Side-chain changes in a minibinder against an insect chemosensory protein

The target is a chemosensory protein from the Neoptera, a group of winged insects. Its site combines a partly hydrophobic helical surface with neighbouring loops that carry polar and charged groups.

Target sequence: MKSLLILCLVIAAVWARPETYDTRYDDFDAETLVENVRLLKAYGHCFLGTGPCTPEGSDFKKTIPDALRTGCGKCTAKQRHLIRVVVQGFRSKTPDLWQQLVKKEDPNGQYKEIFTRFLNGSD

The starting design, a helical minibinder of 68 residues: GNEAEELYEIIRRLFPGRPLADIDFAAYSIFLLLSGDDDEEDRRFIQEQLQRRFSREEIEEVIREFEQ

The helical part of the site includes target T32, L33, R38, L39, A42, Y43, P55 and E56, while the loops supply target R24, F28, D29, N36, P52, C53 and T54. Below, target residues are always marked as such, and all others belong to the binder. Each variant is made from the best design so far, called the reference, and compared with it. However plausible they seem, the structures and binding effects are computed, not measured.

1. The first variant combines D42→Y and Q49→S in helix 3. In the starting design, D42 hydrogen-bonds to target N36, and Q49 rests against target T32. Computed binding goes down sharply. The model cannot place the binder reliably, so the new contacts are unknown. Losing the aspartate's hydrogen bond may contribute, but the two changes cannot be separated.

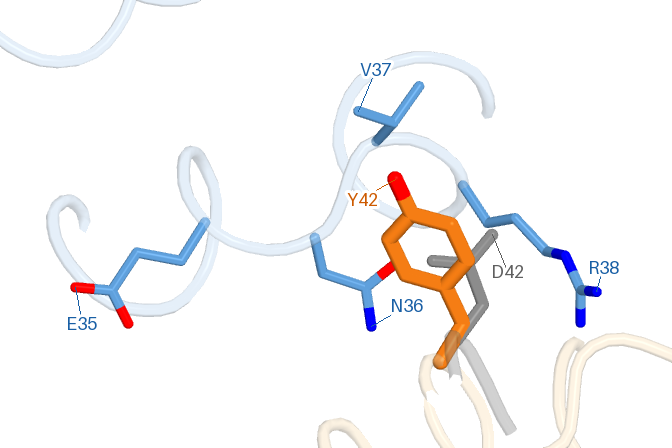
D42→Y beside target E35, N36, V37 and R38, with the old side chain gray, the new one orange and target residues blue. The close-ups each come from a single predicted structure, whose polar contacts are dashed; a bond that most other predictions lack is treated as absent in the text.

2. A27→L in helix 2 is paired with D37→R in the following loop. A27 only grazes target T54, as D37 does target R38. The pair is predicted to be very harmful, and no dependable binding geometry emerges. Leucine may crowd a tight space, or the new arginine may repel target R38.

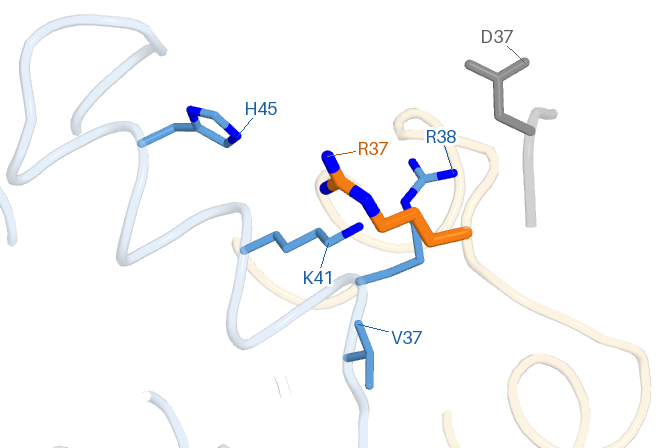
D37→R, laid onto the reference pose, near target V37, R38, K41 and H45.

3. Next come F25→L in helix 2 and E67→R in helix 4. F25 lies against target T32 and L39, whereas E67 has no lasting contact with the target. This variant is predicted to bind more tightly and becomes the reference. L25 touches target F28, L39 and Y43, and R67 stays off the interface. Leucine may fit this hydrophobic patch well, although the charge reversal at position 67 could also help.

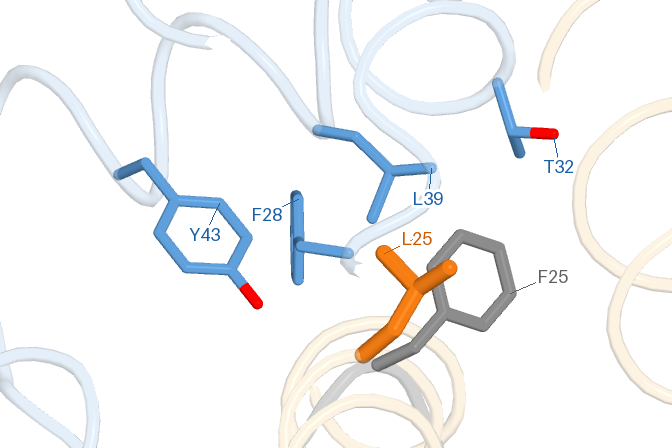
F25→L among target F28, T32, L39 and Y43.

4. A4→P in helix 1 accompanies S29→L in helix 2. A4 contacts target P52, and S29 just reaches target L39. Computed binding goes up, and both changes are carried forward. P4 meets target P52 and T54, while L29 settles against target L39. Added nonpolar contact at both places probably outweighs the losses, which include a hydrogen bond from D24 to target Y43.

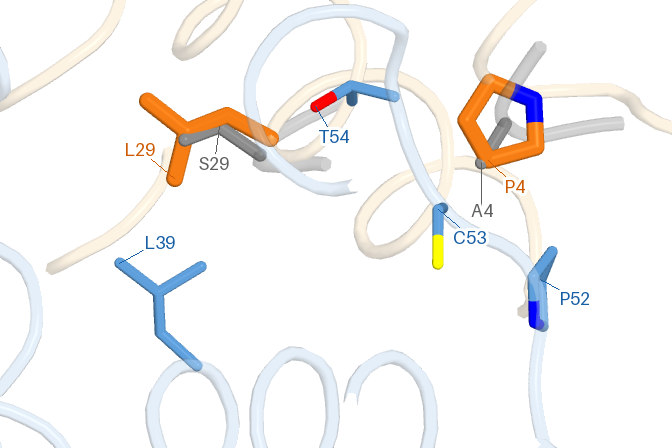
A4→P and S29→L with target L39, P52, C53 and T54.

5. This variant carries S35→F in helix 2 and F45→Y in helix 3. S35 hydrogen-bonds to target R38, and F45 lies across target T32, E35 and N36. The changes are expected to reduce affinity and are dropped. F35 finds no stable partner, and Y45 retains only target N36. The likely cost is a lost hydrogen bond together with reduced packing by helix 3.

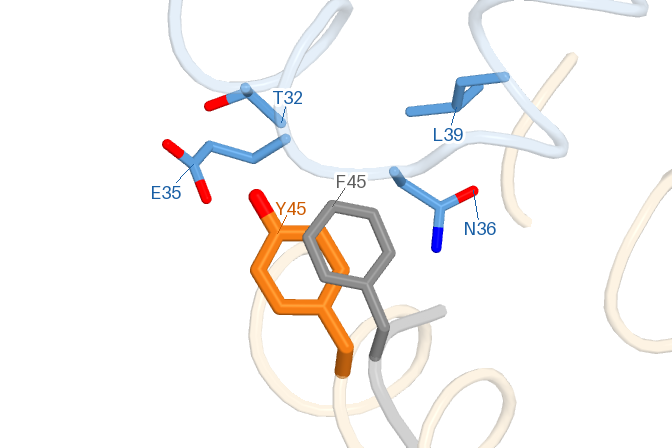
F45→Y beside target T32, E35, N36 and L39.

6. D38→L is combined with Q49→D. The loop residue D38 forms a salt bridge with target R38, and Q49 touches target T32. The variant is inferior by the score, so the reference stands. L38 makes no persistent contact, and D49 hydrogen-bonds to target N36 while D42 ceases to. One hydrogen bond thus seems merely to replace another, leaving the lost salt bridge uncompensated.

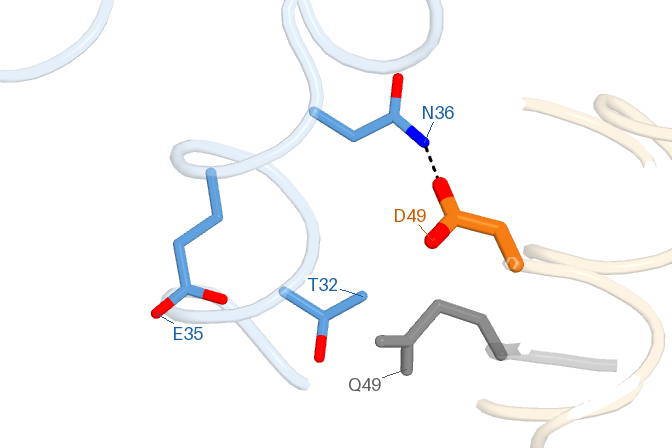
Q49→D near target T32, E35 and N36.

7. Here L25→F accompanies D38→L. In the current reference, L25 only brushes target T32, L39 and Y43, and D38 pairs with target R38. This variant is predicted to bind more weakly and is set aside. F25 contacts target F28, T32, L33 and L39, and L38 leans on target R38 without a complementary charge. The missing salt bridge is a possible cause, but neither change is tested alone.

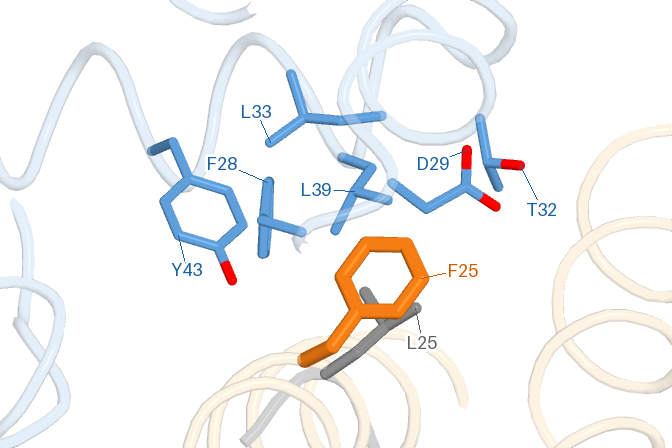
L25→F among target F28, D29, T32, L33, L39 and Y43.

8. D38→L now comes with Q47→L in helix 3. D38 has its salt bridge to target R38, while Q47 has no regular partner on the target. Computed binding is essentially unchanged, and the reference is kept. L38 rests on target R38, L47 stays clear, and Y8 gains a hydrogen bond to target E56. The salt bridge appears dispensable here, so its loss alone is a doubtful explanation for variants 6 and 7.

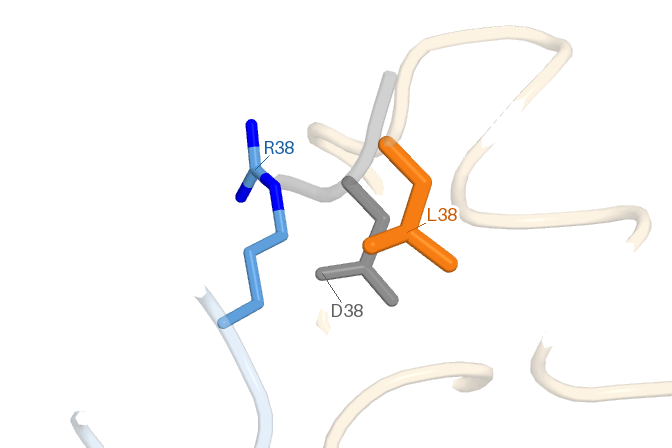
D38→L beside target R38.

9. L25→F and Q49→D are made together. L25 lightly touches target T32, L39 and Y43, and Q49 contacts target T32. The combination is expected to enhance affinity and becomes the reference. F25 spreads across target F28, D29, T32, L33, L39 and Y43, and D49 hydrogen-bonds to target N36. Elsewhere, Y8 bonds to target E56 and L20 reaches target R24. Broad aromatic packing with polar support is a plausible explanation. Both changes lower computed binding when paired with D38→L, so their value apparently depends on context.

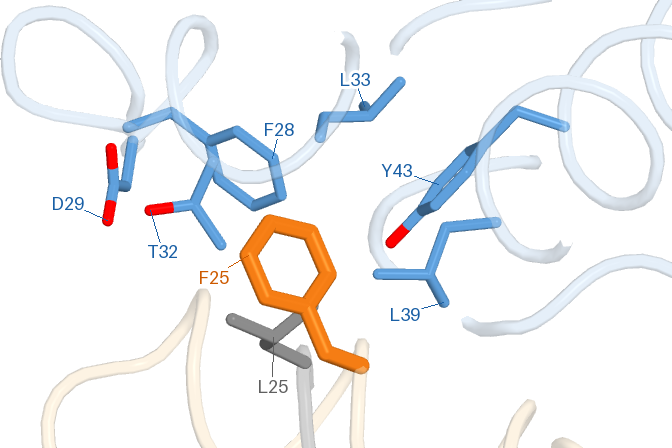
L25→F with target F28, D29, T32, L33, L39 and Y43.

10. A21→H and D24→H both fall in helix 2. A21 touches target F28 and D29. D24 hydrogen-bonds to target Y43, T54 and the backbone of target E56, despite that residue's nearby negative charge. Computed binding goes down steeply. H21 keeps only target D29. H24 contacts target T54, P55 and E56 but hydrogen-bonds only to the threonine, and Y8 loses its bond to target E56. A compact carboxylate probably satisfies this cluster of donors better than a histidine ring can.

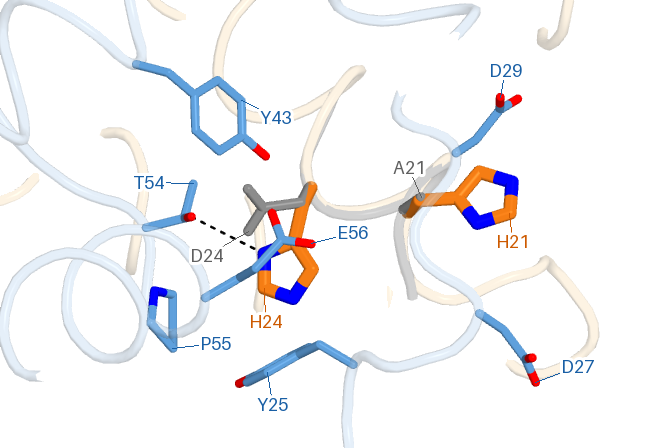
A21→H and D24→H near target D29, Y43, T54, P55 and E56.

11. The changes are F25→M and D49→T. F25 covers the patch around target F28, L39 and Y43, and D49 bonds to target N36. The pair is predicted to be harmless but brings no clear gain, so it is not adopted. M25 keeps target F28, L39 and Y43, and its backbone hydrogen-bonds to that tyrosine. T49 preserves the bond to target N36. Flexible methionine and polar threonine seem to cover the same roles as their predecessors.

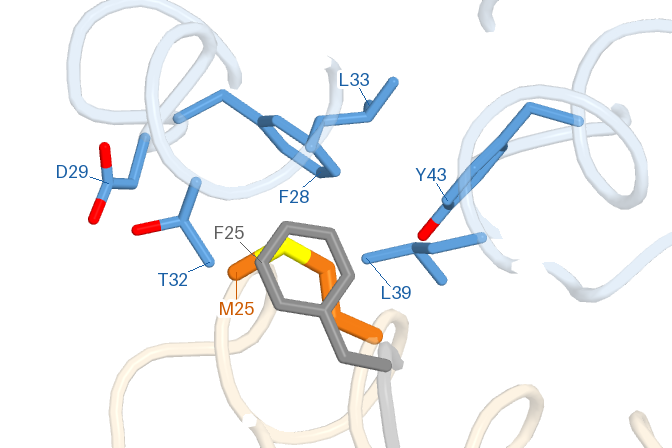
F25→M among target F28, D29, T32, L33, L39 and Y43.

12. Y8→R in helix 1 is paired with F25→Q. Y8 lies on target P55 and E56 and hydrogen-bonds to the latter, while F25 occupies the patch around target L39. The variant is far inferior by the score, and its placement is uncertain. Glutamine is probably too polar for that patch, and arginine, although opposite in charge to target E56, may not replace the packing of a ring.

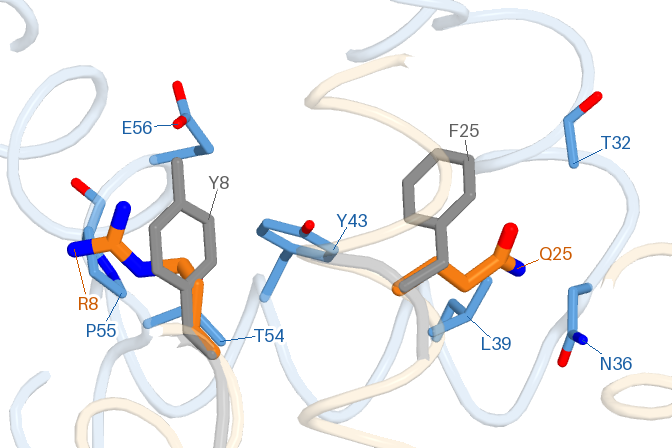
Y8→R and F25→Q, laid onto the reference pose, near target T32, L39, Y43, P55 and E56.

13. L20→I and F25→I put isoleucines into helix 2. L20 touches target R24 and E56, and F25 spans the hydrophobic patch. The changes are predicted to be harmful. I20 retains only target E56 and I25 only target L39, while R53 loses its salt bridge to target D29. Side chains that branch close to the backbone may lack the reach needed here.

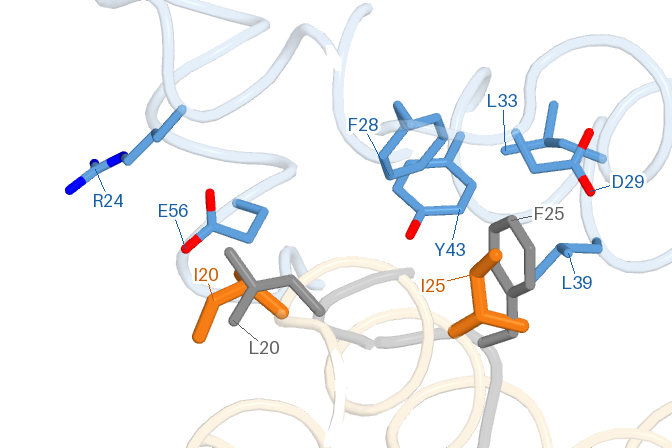
L20→I and F25→I with target R24, F28, D29, L39, Y43 and E56.

14. Y8→L is combined with L20→K. Both original residues contact target E56, with Y8 also touching target P55 and L20 target R24. This variant is predicted to bind much more weakly, and it yields no trustworthy model of the complex. Leucine cannot supply the tyrosine's hydrogen bond, and lysine might be repelled by target R24, but both explanations are conjecture.

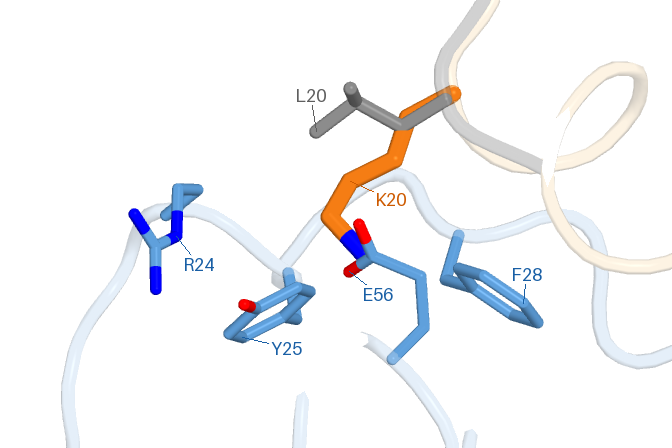
L20→K, laid onto the reference pose, near target R24, Y25, F28 and E56.

15. N2→M accompanies D24→Q. N2, in the opening loop, hydrogen-bonds to the backbone of target C53, and D24 bonds to target Y43, T54 and E56. The pair is expected to reduce affinity greatly. M2 has no settled contact, and Q24 merely rests against target E56, while Y8 loses its bond to that residue. As in variant 10, disruption of the network around position 24 is a likely cause, though the loss of N2 may add to it.

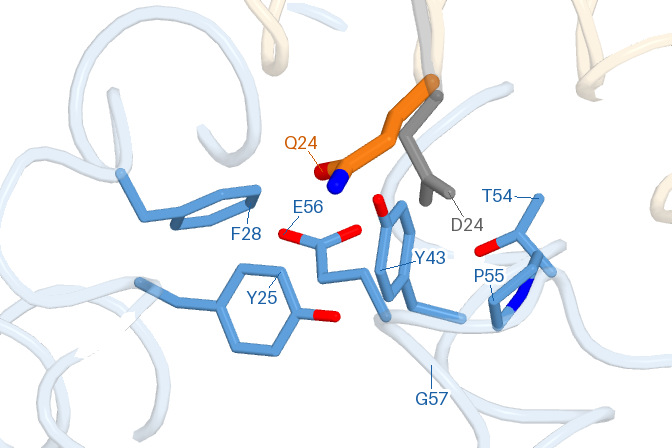
D24→Q near target Y43, T54, P55 and E56.

16. L32→A in helix 2 is paired with F45→Y. L32 makes only glancing contact with target R38, against which F45 now packs. Computed binding goes down by a wide margin. The binder adopts a different pose, with the A32 backbone hydrogen-bonded to target R38 and Y45 against target L39. The old contacts hardly explain so large an effect; perhaps these residues also hold the binder's helices in position.

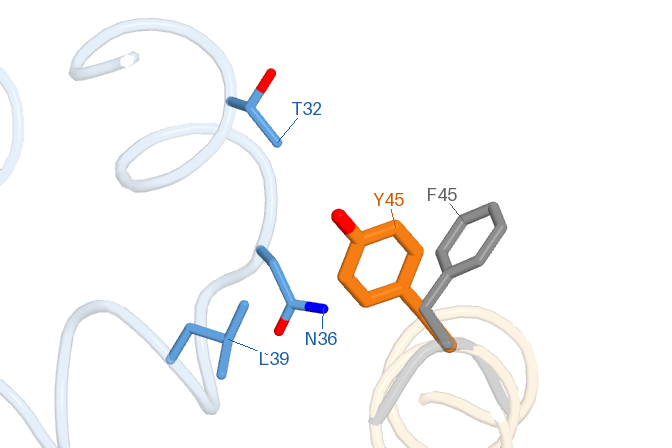
F45→Y, with the old binder laid onto the new pose, near target T32, N36 and L39.

The best design overall is variant 9, which has a confidently modelled interface and is predicted to bind far more tightly than the start. It carries A4→P, S29→L, Q49→D and E67→R, with position 25 returned to phenylalanine.

Final sequence: GNEPEELYEIIRRLFPGRPLADIDFAAYLIFLLLSGDDDEEDRRFIQEDLQRRFSREEIEEVIREFRQ

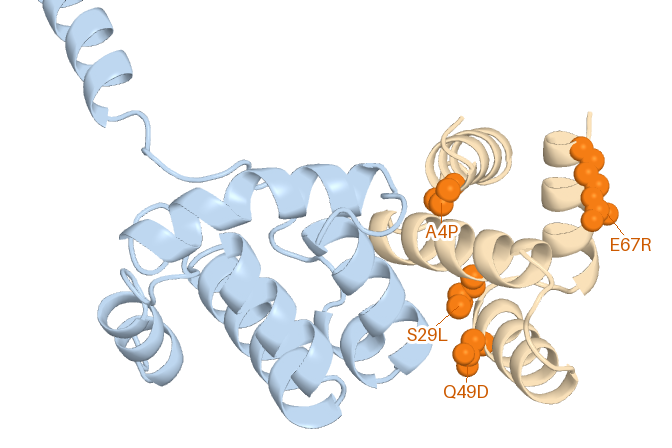
The final complex, with the target pale blue, the binder pale orange and side chains that differ from the start as orange spheres.

The predictions favor a binder whose helix 2 carries the interface. Position 25 suits a hydrophobic side chain with enough reach for target F28, L39 and Y43: phenylalanine or methionine, or leucine in some contexts. Beside it, aspartate at 24 hydrogen-bonds to target Y43, T54 and the target E56 backbone, and leucines at 20 and 29 extend the packing. Y28, against target A42, Y43, C53 and T54, and F31, on target P52, also belong to the modelled interface but are never varied.

Around this centre, the predictions favor asparagine at 2 for the target C53 backbone, proline at 4 against target P52, tyrosine at 8 for target P55 and E56, and a small hydrogen-bonding residue at 49 for target N36. R53 complements target D29. They disfavor polar or β-branched residues at 25, larger replacements for D24, loss of Y8, tyrosine at 45, and positive charges near target R24 or R38. Because every variant contains two changes, each of these preferences is an inference from pairs.